# Minibinder variants against DNA-damage-inducible protein I

The target is DNA-damage-inducible protein I (DinI) from Enterobacterales, a small protein of the bacterial SOS response that modulates RecA. The sequence used here may be one domain of it.

Target sequence: MLYVEVTIDKKKELPKGALSALAVEFNKRLQSKFPDIEATIRMAGIDKLSVRNGTADDKDVIEQILQETWESADDWFF

The binder is a 90-residue helical minibinder.

Starting design: NNANGLNGRPSEKIIALMLATLSDVLQLLAAPVSEQRGALEEIRGAVARRIEEDIDPEDKRRARLLSERFLRHLERHVRRAERAARRAAQ

Predicted structure:
């Protein structure tokens, strides 16, 4: 089973609602390619994307989706 | 040059760059419009520095391409915010 986790360095102060908004948008886009997936997004000690039980191609697709989510932040975060 | 083929791990540092930049972008979006242009220029400089200092030579082109895409999106946002602020002041 494919597992995806995004951690954001907890030393960074994010705007209110930013983690929730990111989780909603990233999971929406992930689920269009991986219907049964759900990514965990949380604050931790390091900025990291972790992908388990995926192929190299899966990791590349997931990275691309994270980048596209990130690039369009002005469309989904207010 | 790539003497031994695949090193296998260039994406980890690029992903860390993206995630670090994401928090800066979200902070910019929450900032007052008067501060957004300055924040954008700080992000642009920090990204260029991280690519030169932290990204392996074989990955710098990919990192630059990725960063150029998001910086264009962010510039567009800042321009829109500046225009909206001028209209509200009329």
């Amino acid at each position: 089973m494919l597992y995806v986790e995004v951690t954001i360095d907890k030393k960074k102060e994010l705007p209110k609602g930013a983690l929730s908004a990111l989780a909603v948008e990233f999971n929406k886009r992930l689920q269009s390619k991986f219907p049964d997936i759900e990514a965990t997004i949380r604050m931790a000690g390091i900025d990291k994307l972790s992908v388990r039980n995926g192929t190299a191609d899966d990791k590349d697709v997931i990275e691309q989706i994270l980048q596209e989510t990130w690039e369009s932040a002005d469309d989904w975060f207010f | 040059n790539n003497a031994n083929g695949l090193n296998g791990r260039p994406s980890e540092k690029i992903i860390a760059l993206m995630l670090a930049t994401l928090s800066d972008v979200l902070q910019l979006l929450a900032a007052p419009v008067s501060e957004q242009r300055g924040a954008l220029e700080e992000i642009r400089g920090a990204v260029a520095r991280r690519i030169e200092e932290d990204i392996d030579p074989e990955d710098k082109r990919r990192a630059r391409l990725l960063s150029e895409r998001f910086l264009r999106h962010l510039e567009r946002h800042v321009r829109r915010a500046e225009r909206a602020a001028r209209r509200a002041a009329q």

## The site and the starting interface

The target's site mixes greasy and charged surface. V6, I8 and L49 lie on strands, L22, L66 and W70 on helices, and P15 and F77 in loops. Around them sit K12 and K48, which are positive, and E63, E71, D74 and D75, which are negative.

The binder meets this surface with two helices. Helix 1 supplies mostly greasy side chains: I15, M18, L19, L22, L26 and L29. Helix 3 supplies L66 and F70 along with several basic residues, including R69, R76 and R80, which pair with target acids.

Nothing here has been tested at the bench: the structures are computed, and each effect is called from how a structure prediction model scores the interface. Each variant is compared with the current lead, which at first is the starting design.

## L to S at position 26, L to Q at position 29

After L to S at position 26 and L to Q at position 29, the binder is predicted to hold on to the target more loosely than the current lead does, so the lead stays. Both residues are on helix 1. In the lead, L26 sits against the target's P15 and F77, and L29 against A73, D74 and F77. The model settles on no reliable placement for S26 or Q29. A likely reason is that polar side chains replace greasy ones beside F77, though the pair doesn't show which substitution matters more.

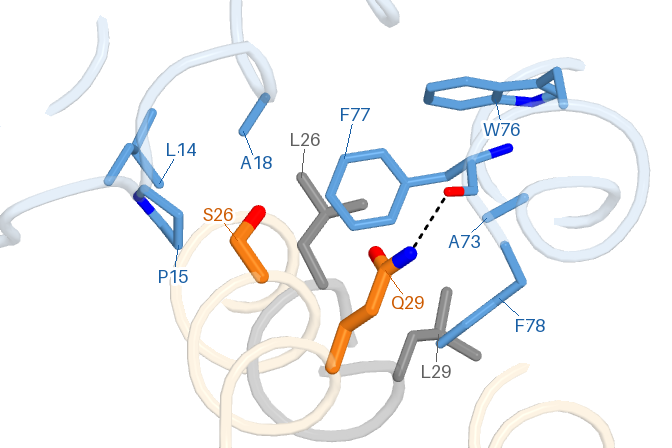
Close-up of L to S at position 26 and L to Q at position 29, with the old side chains in gray, the new ones in orange and target residues including P15, A73 and F77 in blue. Throughout, dashed lines are the polar contacts of just the one model drawn; the description keeps to bonds found in a majority of the models.

## L to F at position 19, R to V at position 80

L to F at position 19 with R to V at position 80: no change in predicted binding, and the lead is kept. On helix 1, L19 touches the target's V6, D47, K48 and L66. F19 keeps the first three, gives up L66 and picks up I8. On helix 3, V80 loses the salt bridge that R80 makes with D74. Elsewhere, I15, L22 and H73 each lose a contact. Phenylalanine is still greasy, which probably helps it fit at position 19, but a gain at one position could be hiding a loss at the other.

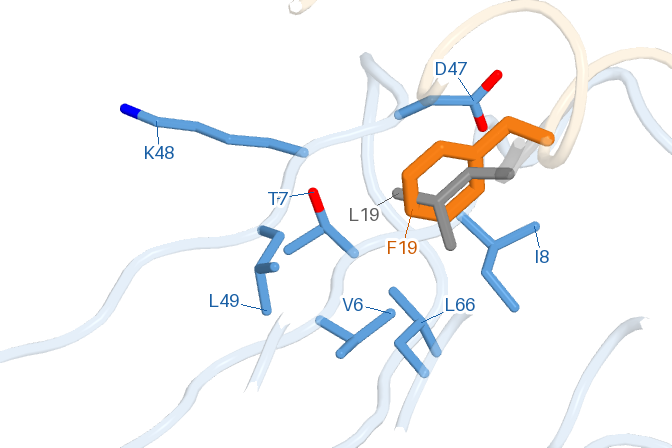
Close-up of L to F at position 19, with target residues including V6, I8, D47, K48 and L66.

## L to R at position 22, L to I at position 66

The predicted effect of L to R at position 22 and L to I at position 66 on binding, judged against the current lead, is a large reduction. The lead is unchanged. L22 of the binder, on helix 1, rests on the target's own L22 and on W70, while the binder's L66, on helix 3, rests on Q67. Neither replacement has a dependable position in the model. Putting a charge against L22 and W70 is the likelier problem, since isoleucine is as greasy as leucine, but the two substitutions aren't separated.

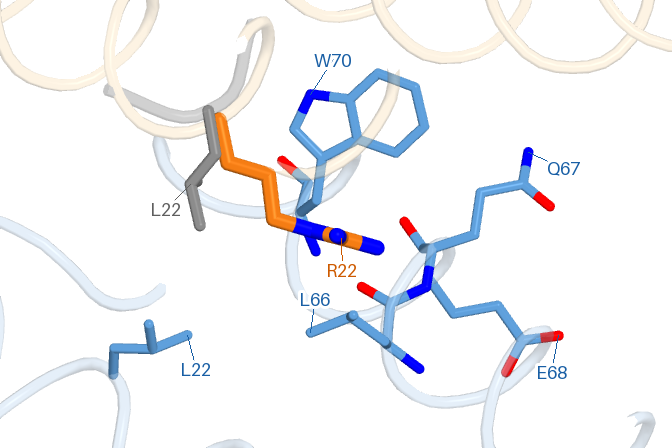
Close-up of L to R at position 22, with the variant laid onto the earlier design's pose and target residues including L22, Q67 and W70.

## T to M at position 21, Q to K at position 27

The model says T to M at position 21 with Q to K at position 27 leaves the interface with the target about as strong as before, and the lead stays in place. Both positions are on helix 1. M21 still lies against W70, as T21 does. The side chain of Q27 hydrogen-bonds to the backbone of E13; K27 loses that bond but rests against E13 instead. The binder's R9 also comes near the target's K59, another positive charge. The opposite charges of K27 and E13 may make up for the lost hydrogen bond.

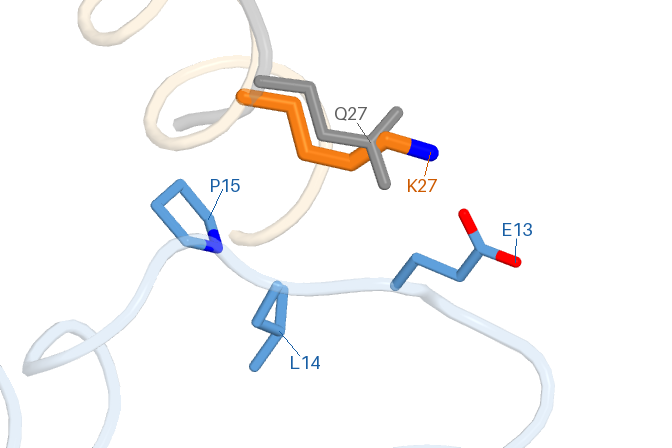
Close-up of Q to K at position 27, with target residues E13, L14 and P15.

## L to K at position 19, V to Q at position 25

Entry type: variant. Change: L to K at position 19, V to Q at position 25. Predicted verdict: strongly destabilizing for binding, so the lead carries on. L19 lies among V6, D47, K48 and L66, while V25, also on helix 1, only grazes W70 and A73. Neither new side chain can be placed with confidence. Lysine probably suits position 19 badly because it brings a charge to V6 and L66, with the positive K48 close by. The share owed to V25 is unknown.

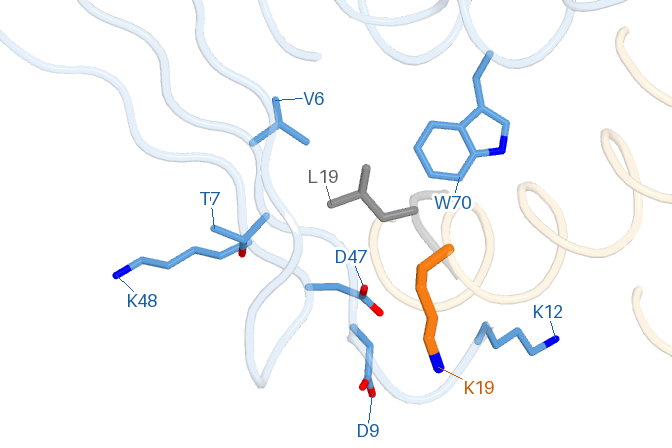
Close-up of L to K at position 19, with target residues including V6, D47, K48 and W70.

## L to W at position 19

After L to W at position 19, the binder is predicted to hold on to the target more loosely than the current lead does. The lead doesn't change. This substitution stands alone, so the effect belongs to position 19. L19's contacts with V6, D47, K48 and L66 give way to a tryptophan with no trustworthy placement. Tryptophan is largely greasy, so its size is the more likely trouble, which would be consistent with the smaller F19 being tolerated earlier.

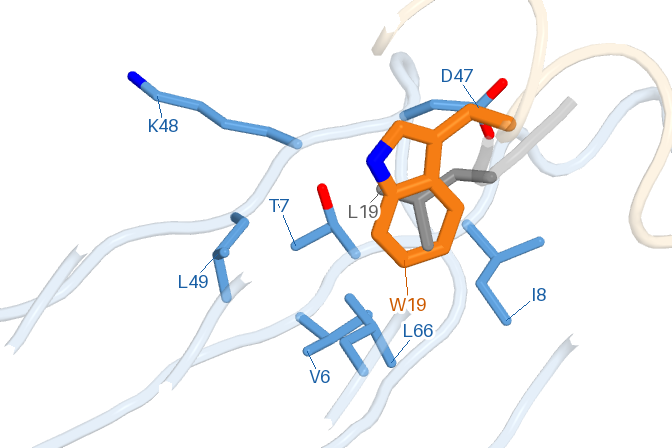
Close-up of L to W at position 19, with target residues including V6, I8, D47, K48 and L66.

## L to R at position 19, T to D at position 21

L to R at position 19 with T to D at position 21: a much worse binder by prediction, and the lead remains. L19 again gives up its place by V6, D47, K48 and L66, and T21 its contact with W70. The model is unsure where either new side chain goes. As with lysine, a charge at position 19 is a plausible cause, but D21 puts a second charge beside W70 and may contribute.

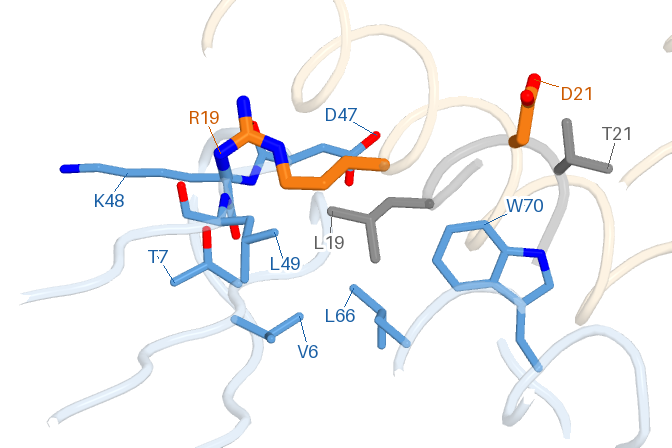
Close-up of L to R at position 19 and T to D at position 21, with target residues including V6, D47, K48, L66 and W70.

## H to R at position 73

The predicted effect of H to R at position 73 on binding, judged against the current lead, is an improvement. This variant becomes the new lead. On helix 3, H73 only rests on E71. R73 hydrogen-bonds through its side chain to the backbone of E71, lies against S72 and D74, and forms salt bridges with D74 and D75. M18 also gains a backbone hydrogen bond to W70. The natural reading is that a long, positive side chain suits this acidic stretch.

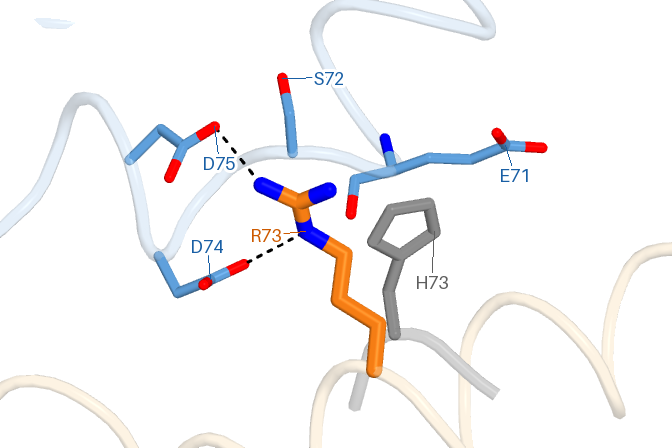
Close-up of H to R at position 73, with target residues E71, S72, D74 and D75.

## I to G at position 15, Q to K at position 27

The model says I to G at position 15 with Q to K at position 27 weakens the interface with the target considerably, and the lead holding R73 stays. I15, on helix 1, sits against E63, and G15 hardly reaches it. K27 loses the hydrogen bond to the backbone of E13 but still lies on E13 and P15. L22 and V25 gain contacts with I8 and W70, while M18 loses its backbone bond to W70. Losing the whole side chain at position 15 is the likelier cause, because K27 came at little cost in an earlier pairing.

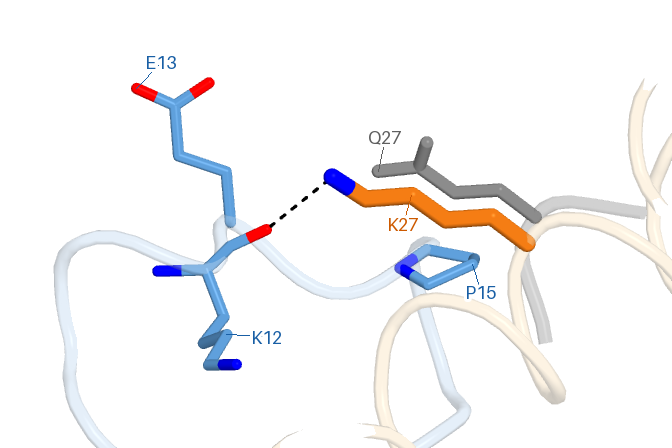
Close-up of Q to K at position 27, with target residues K12, E13 and P15.

## Q to S at position 27, R to V at position 73

Entry type: variant. Change: Q to S at position 27, R to V at position 73. Predicted verdict: destabilizing for binding, with the lead unchanged. S27 is too short to keep Q27's hydrogen bond to E13 and only brushes E13, L14 and P15. V73 gives up the salt bridges with D74 and D75 and the bond to the backbone of E71. R9 again comes near K59. Losing the positive charge at position 73 probably hurts, though S27 may add to it.

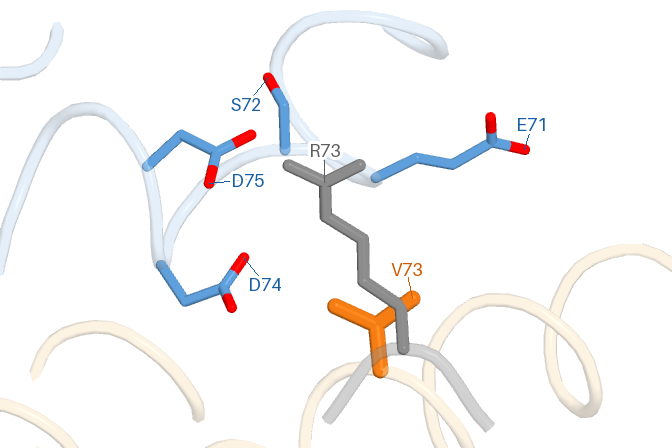
Close-up of R to V at position 73, with target residues E71, S72, D74 and D75.

## A to D at position 20, Q to D at position 27

After A to D at position 20 and Q to D at position 27, the binder is predicted to hold on to the target more loosely than the current lead does, and the lead is retained. A20, on helix 1, makes a backbone hydrogen bond to K12. D20 forms a salt bridge with K12 instead, but it also sits near D47, another negative charge. D27 loses the bond to E13 and only skims P15, and A30 loses P15. Repulsion from D47 may offset the gain at K12, but the part played by D27 can't be separated.

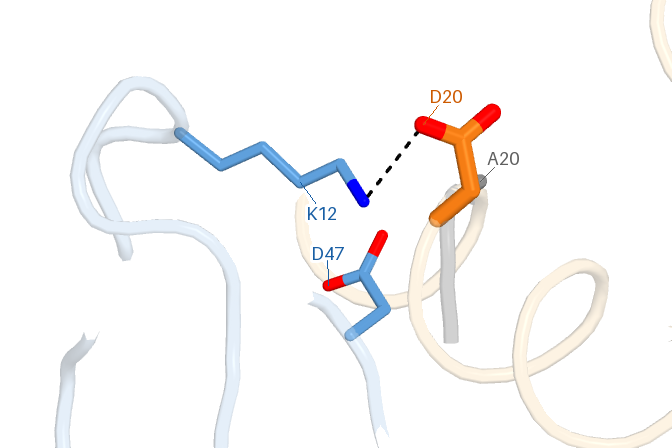
Close-up of A to D at position 20, with target residues K12 and D47.

## R to P at position 9, S to A at position 23

R to P at position 9 with S to A at position 23: a better binder by prediction, and the new lead. R9, in the loop before helix 1, has no lasting contact with the target, whereas P9 rests on D60 and E63. On helix 1, A23 stays against K12 just as S23 does. The new contact at position 9 is the visible difference and may explain the gain, but the pair was not split.

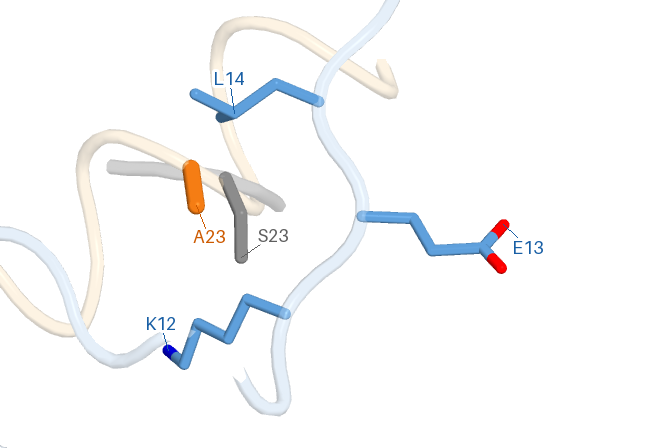
Close-up of S to A at position 23, with target residues K12, E13 and L14.

## T to S at position 21, Q to E at position 27

The predicted effect of T to S at position 21 and Q to E at position 27 on binding, judged against the current lead, is an improvement, and this variant takes over as lead. S21 keeps the hydrogen bond to W70 that T21 makes. E27 loses Q27's bond to the backbone of E13 and now only skims E13 and P15. Away from both positions, R50 gains a salt bridge with D47. The contacts at the changed positions don't explain the gain.

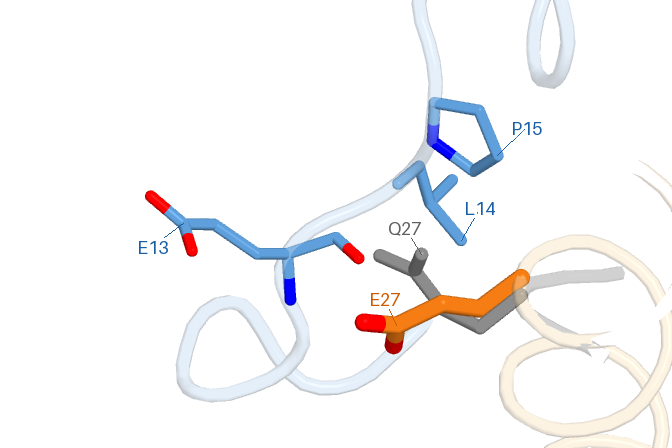
Close-up of Q to E at position 27, with target residues E13, L14 and P15.

## S to T at position 21, L to R at position 29

The model says S to T at position 21 with L to R at position 29 weakens the interface with the target severely. The lead stays as it was. T21 keeps the hydrogen bond to W70. R29's side chain bonds to the backbone of D74 and F77 and lies on D74, but L29's packing against A73 and F77 is gone. L26 also loses W76, and R73 loses S72. The new polar contacts apparently don't repay the lost greasy ones, and T21's intact bond points toward position 29 without proving it.

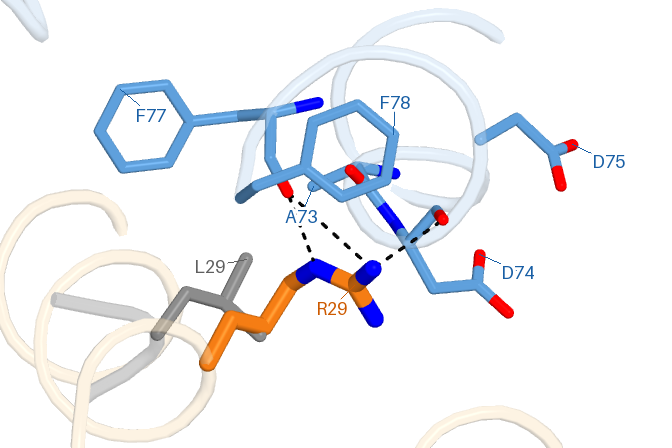
Close-up of L to R at position 29, with target residues including A73, D74 and F77.

## R to M at position 73

Entry type: variant. Change: R to M at position 73. Predicted verdict: strongly destabilizing for binding, so the lead keeps R73. M73 still touches E71 and D74, but the salt bridges with D74 and D75 and the hydrogen bond to the backbone of E71 disappear. L66 and R69 gain contacts with Q67 and E71, while S21 loses W70 and R50 loses D47. With only this position changed, the loss of positive charge is the likeliest reason.

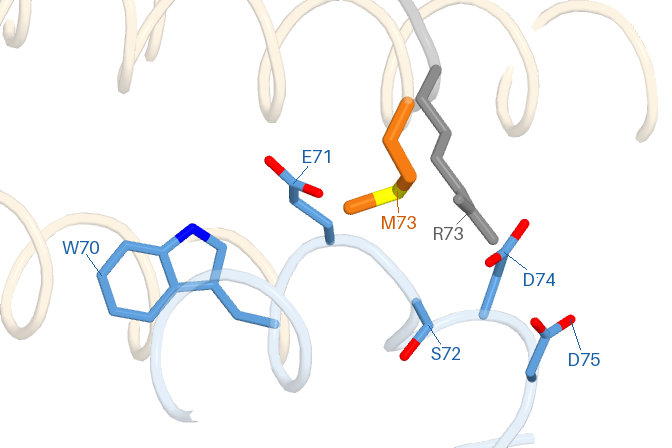
Close-up of R to M at position 73, with target residues including E71, S72, D74 and D75.

## I to E at position 15, A to V at position 16

After I to E at position 15 and A to V at position 16, the binder is predicted to hold on to the target much more loosely than the current lead does, and the lead stands. E15 still touches L49 and E63 and gains a salt bridge with K59, but its negative charge lies near that of E63. V16 only grazes D47, where A16 sits firmly. P10, M18 and L19 also lose contacts, with E63, W70 and V6. Repulsion between E15 and E63 is a reasonable suspect, with V16 not ruled out.

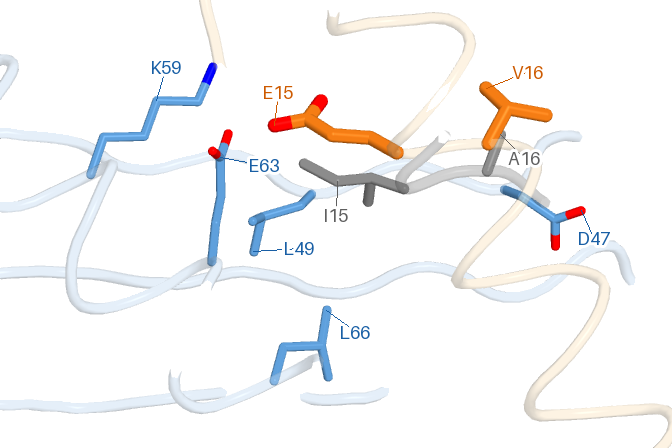
Close-up of I to E at position 15 and A to V at position 16, with target residues including D47, L49, K59 and E63.

## P to L at position 10, L to M at position 28

P to L at position 10 with L to M at position 28: a better binder by prediction, and the new lead. P10, in the loop before helix 1, rests on E63. L10 does too, and adds a backbone hydrogen bond to it. Position 28 has no lasting contact with the target before or after. M18 gains L66 and L19 gains I8, while R50 loses D47. The added bond at position 10 may help, though M28 can't be excluded.

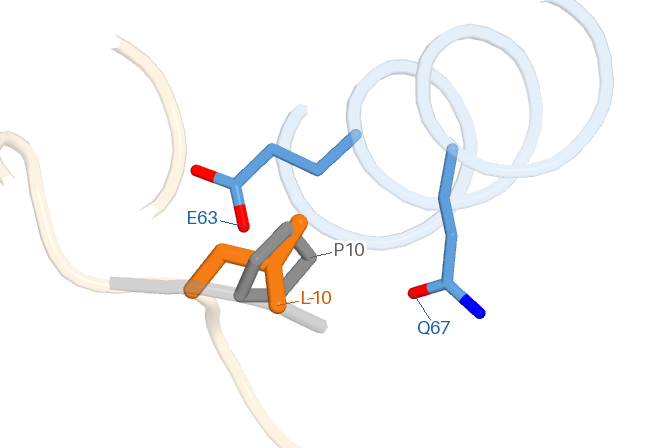
Close-up of P to L at position 10, with target residues E63 and Q67.

## The final design

This last lead is the best design overall, and it is predicted to bind far better than the starting design. It carries P9, L10, S21, A23, E27, M28 and R73.

Final design: NNANGLNGPLSEKIIALMLASLADVLEMLAAPVSEQRGALEEIRGAVARRIEEDIDPEDKRRARLLSERFLRRLERHVRRAERAARRAAQ

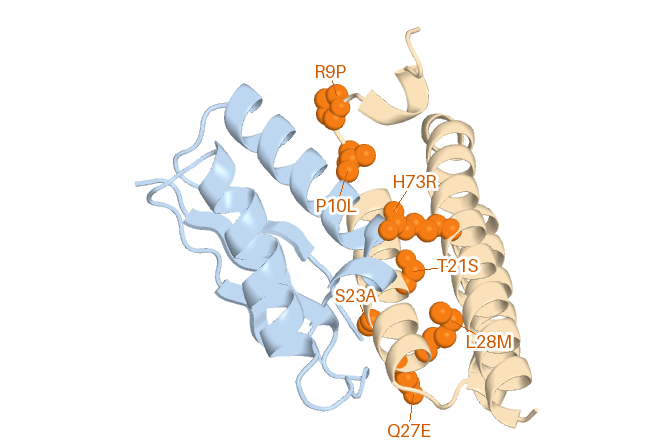
The whole final complex, with the target in pale blue, the binder in pale orange and the side chains that differ from the starting design as orange spheres.

## What this target wants from a binder

The predictions favor a greasy face on helix 1. Position 19 wants leucine, beside V6, I8 and L66. Phenylalanine is tolerated in a pair, tryptophan alone is worse, and lysine and arginine do badly in pairs. Positions 15, 22, 26 and 29 also favor greasy side chains against L49, W70, W76 and F77. Glycine or a charge at 15, and polar or charged residues at the others, all come with losses, though always alongside a second substitution.

The clearest single lesson is at position 73 on helix 3, which favors arginine facing D74 and D75. Histidine and methionine are each predicted to be worse in direct comparisons, and valine is worse in a pair. Not every basic contact matters equally: losing R80's salt bridge costs nothing visible when F19 comes with it.

Position 21 accepts threonine, serine or methionine beside W70, while aspartate appears only in a poor pair. Position 27 gives no simple rule, because glutamate arrives with a gain and aspartate with a loss. In the loop before helix 1, proline at 9 and leucine at 10 look favorable near E63, each seen only with a partner.

What to avoid, on these predictions, is charge among the greasy contacts, too much bulk at position 19, and new acids close to D47 or E63.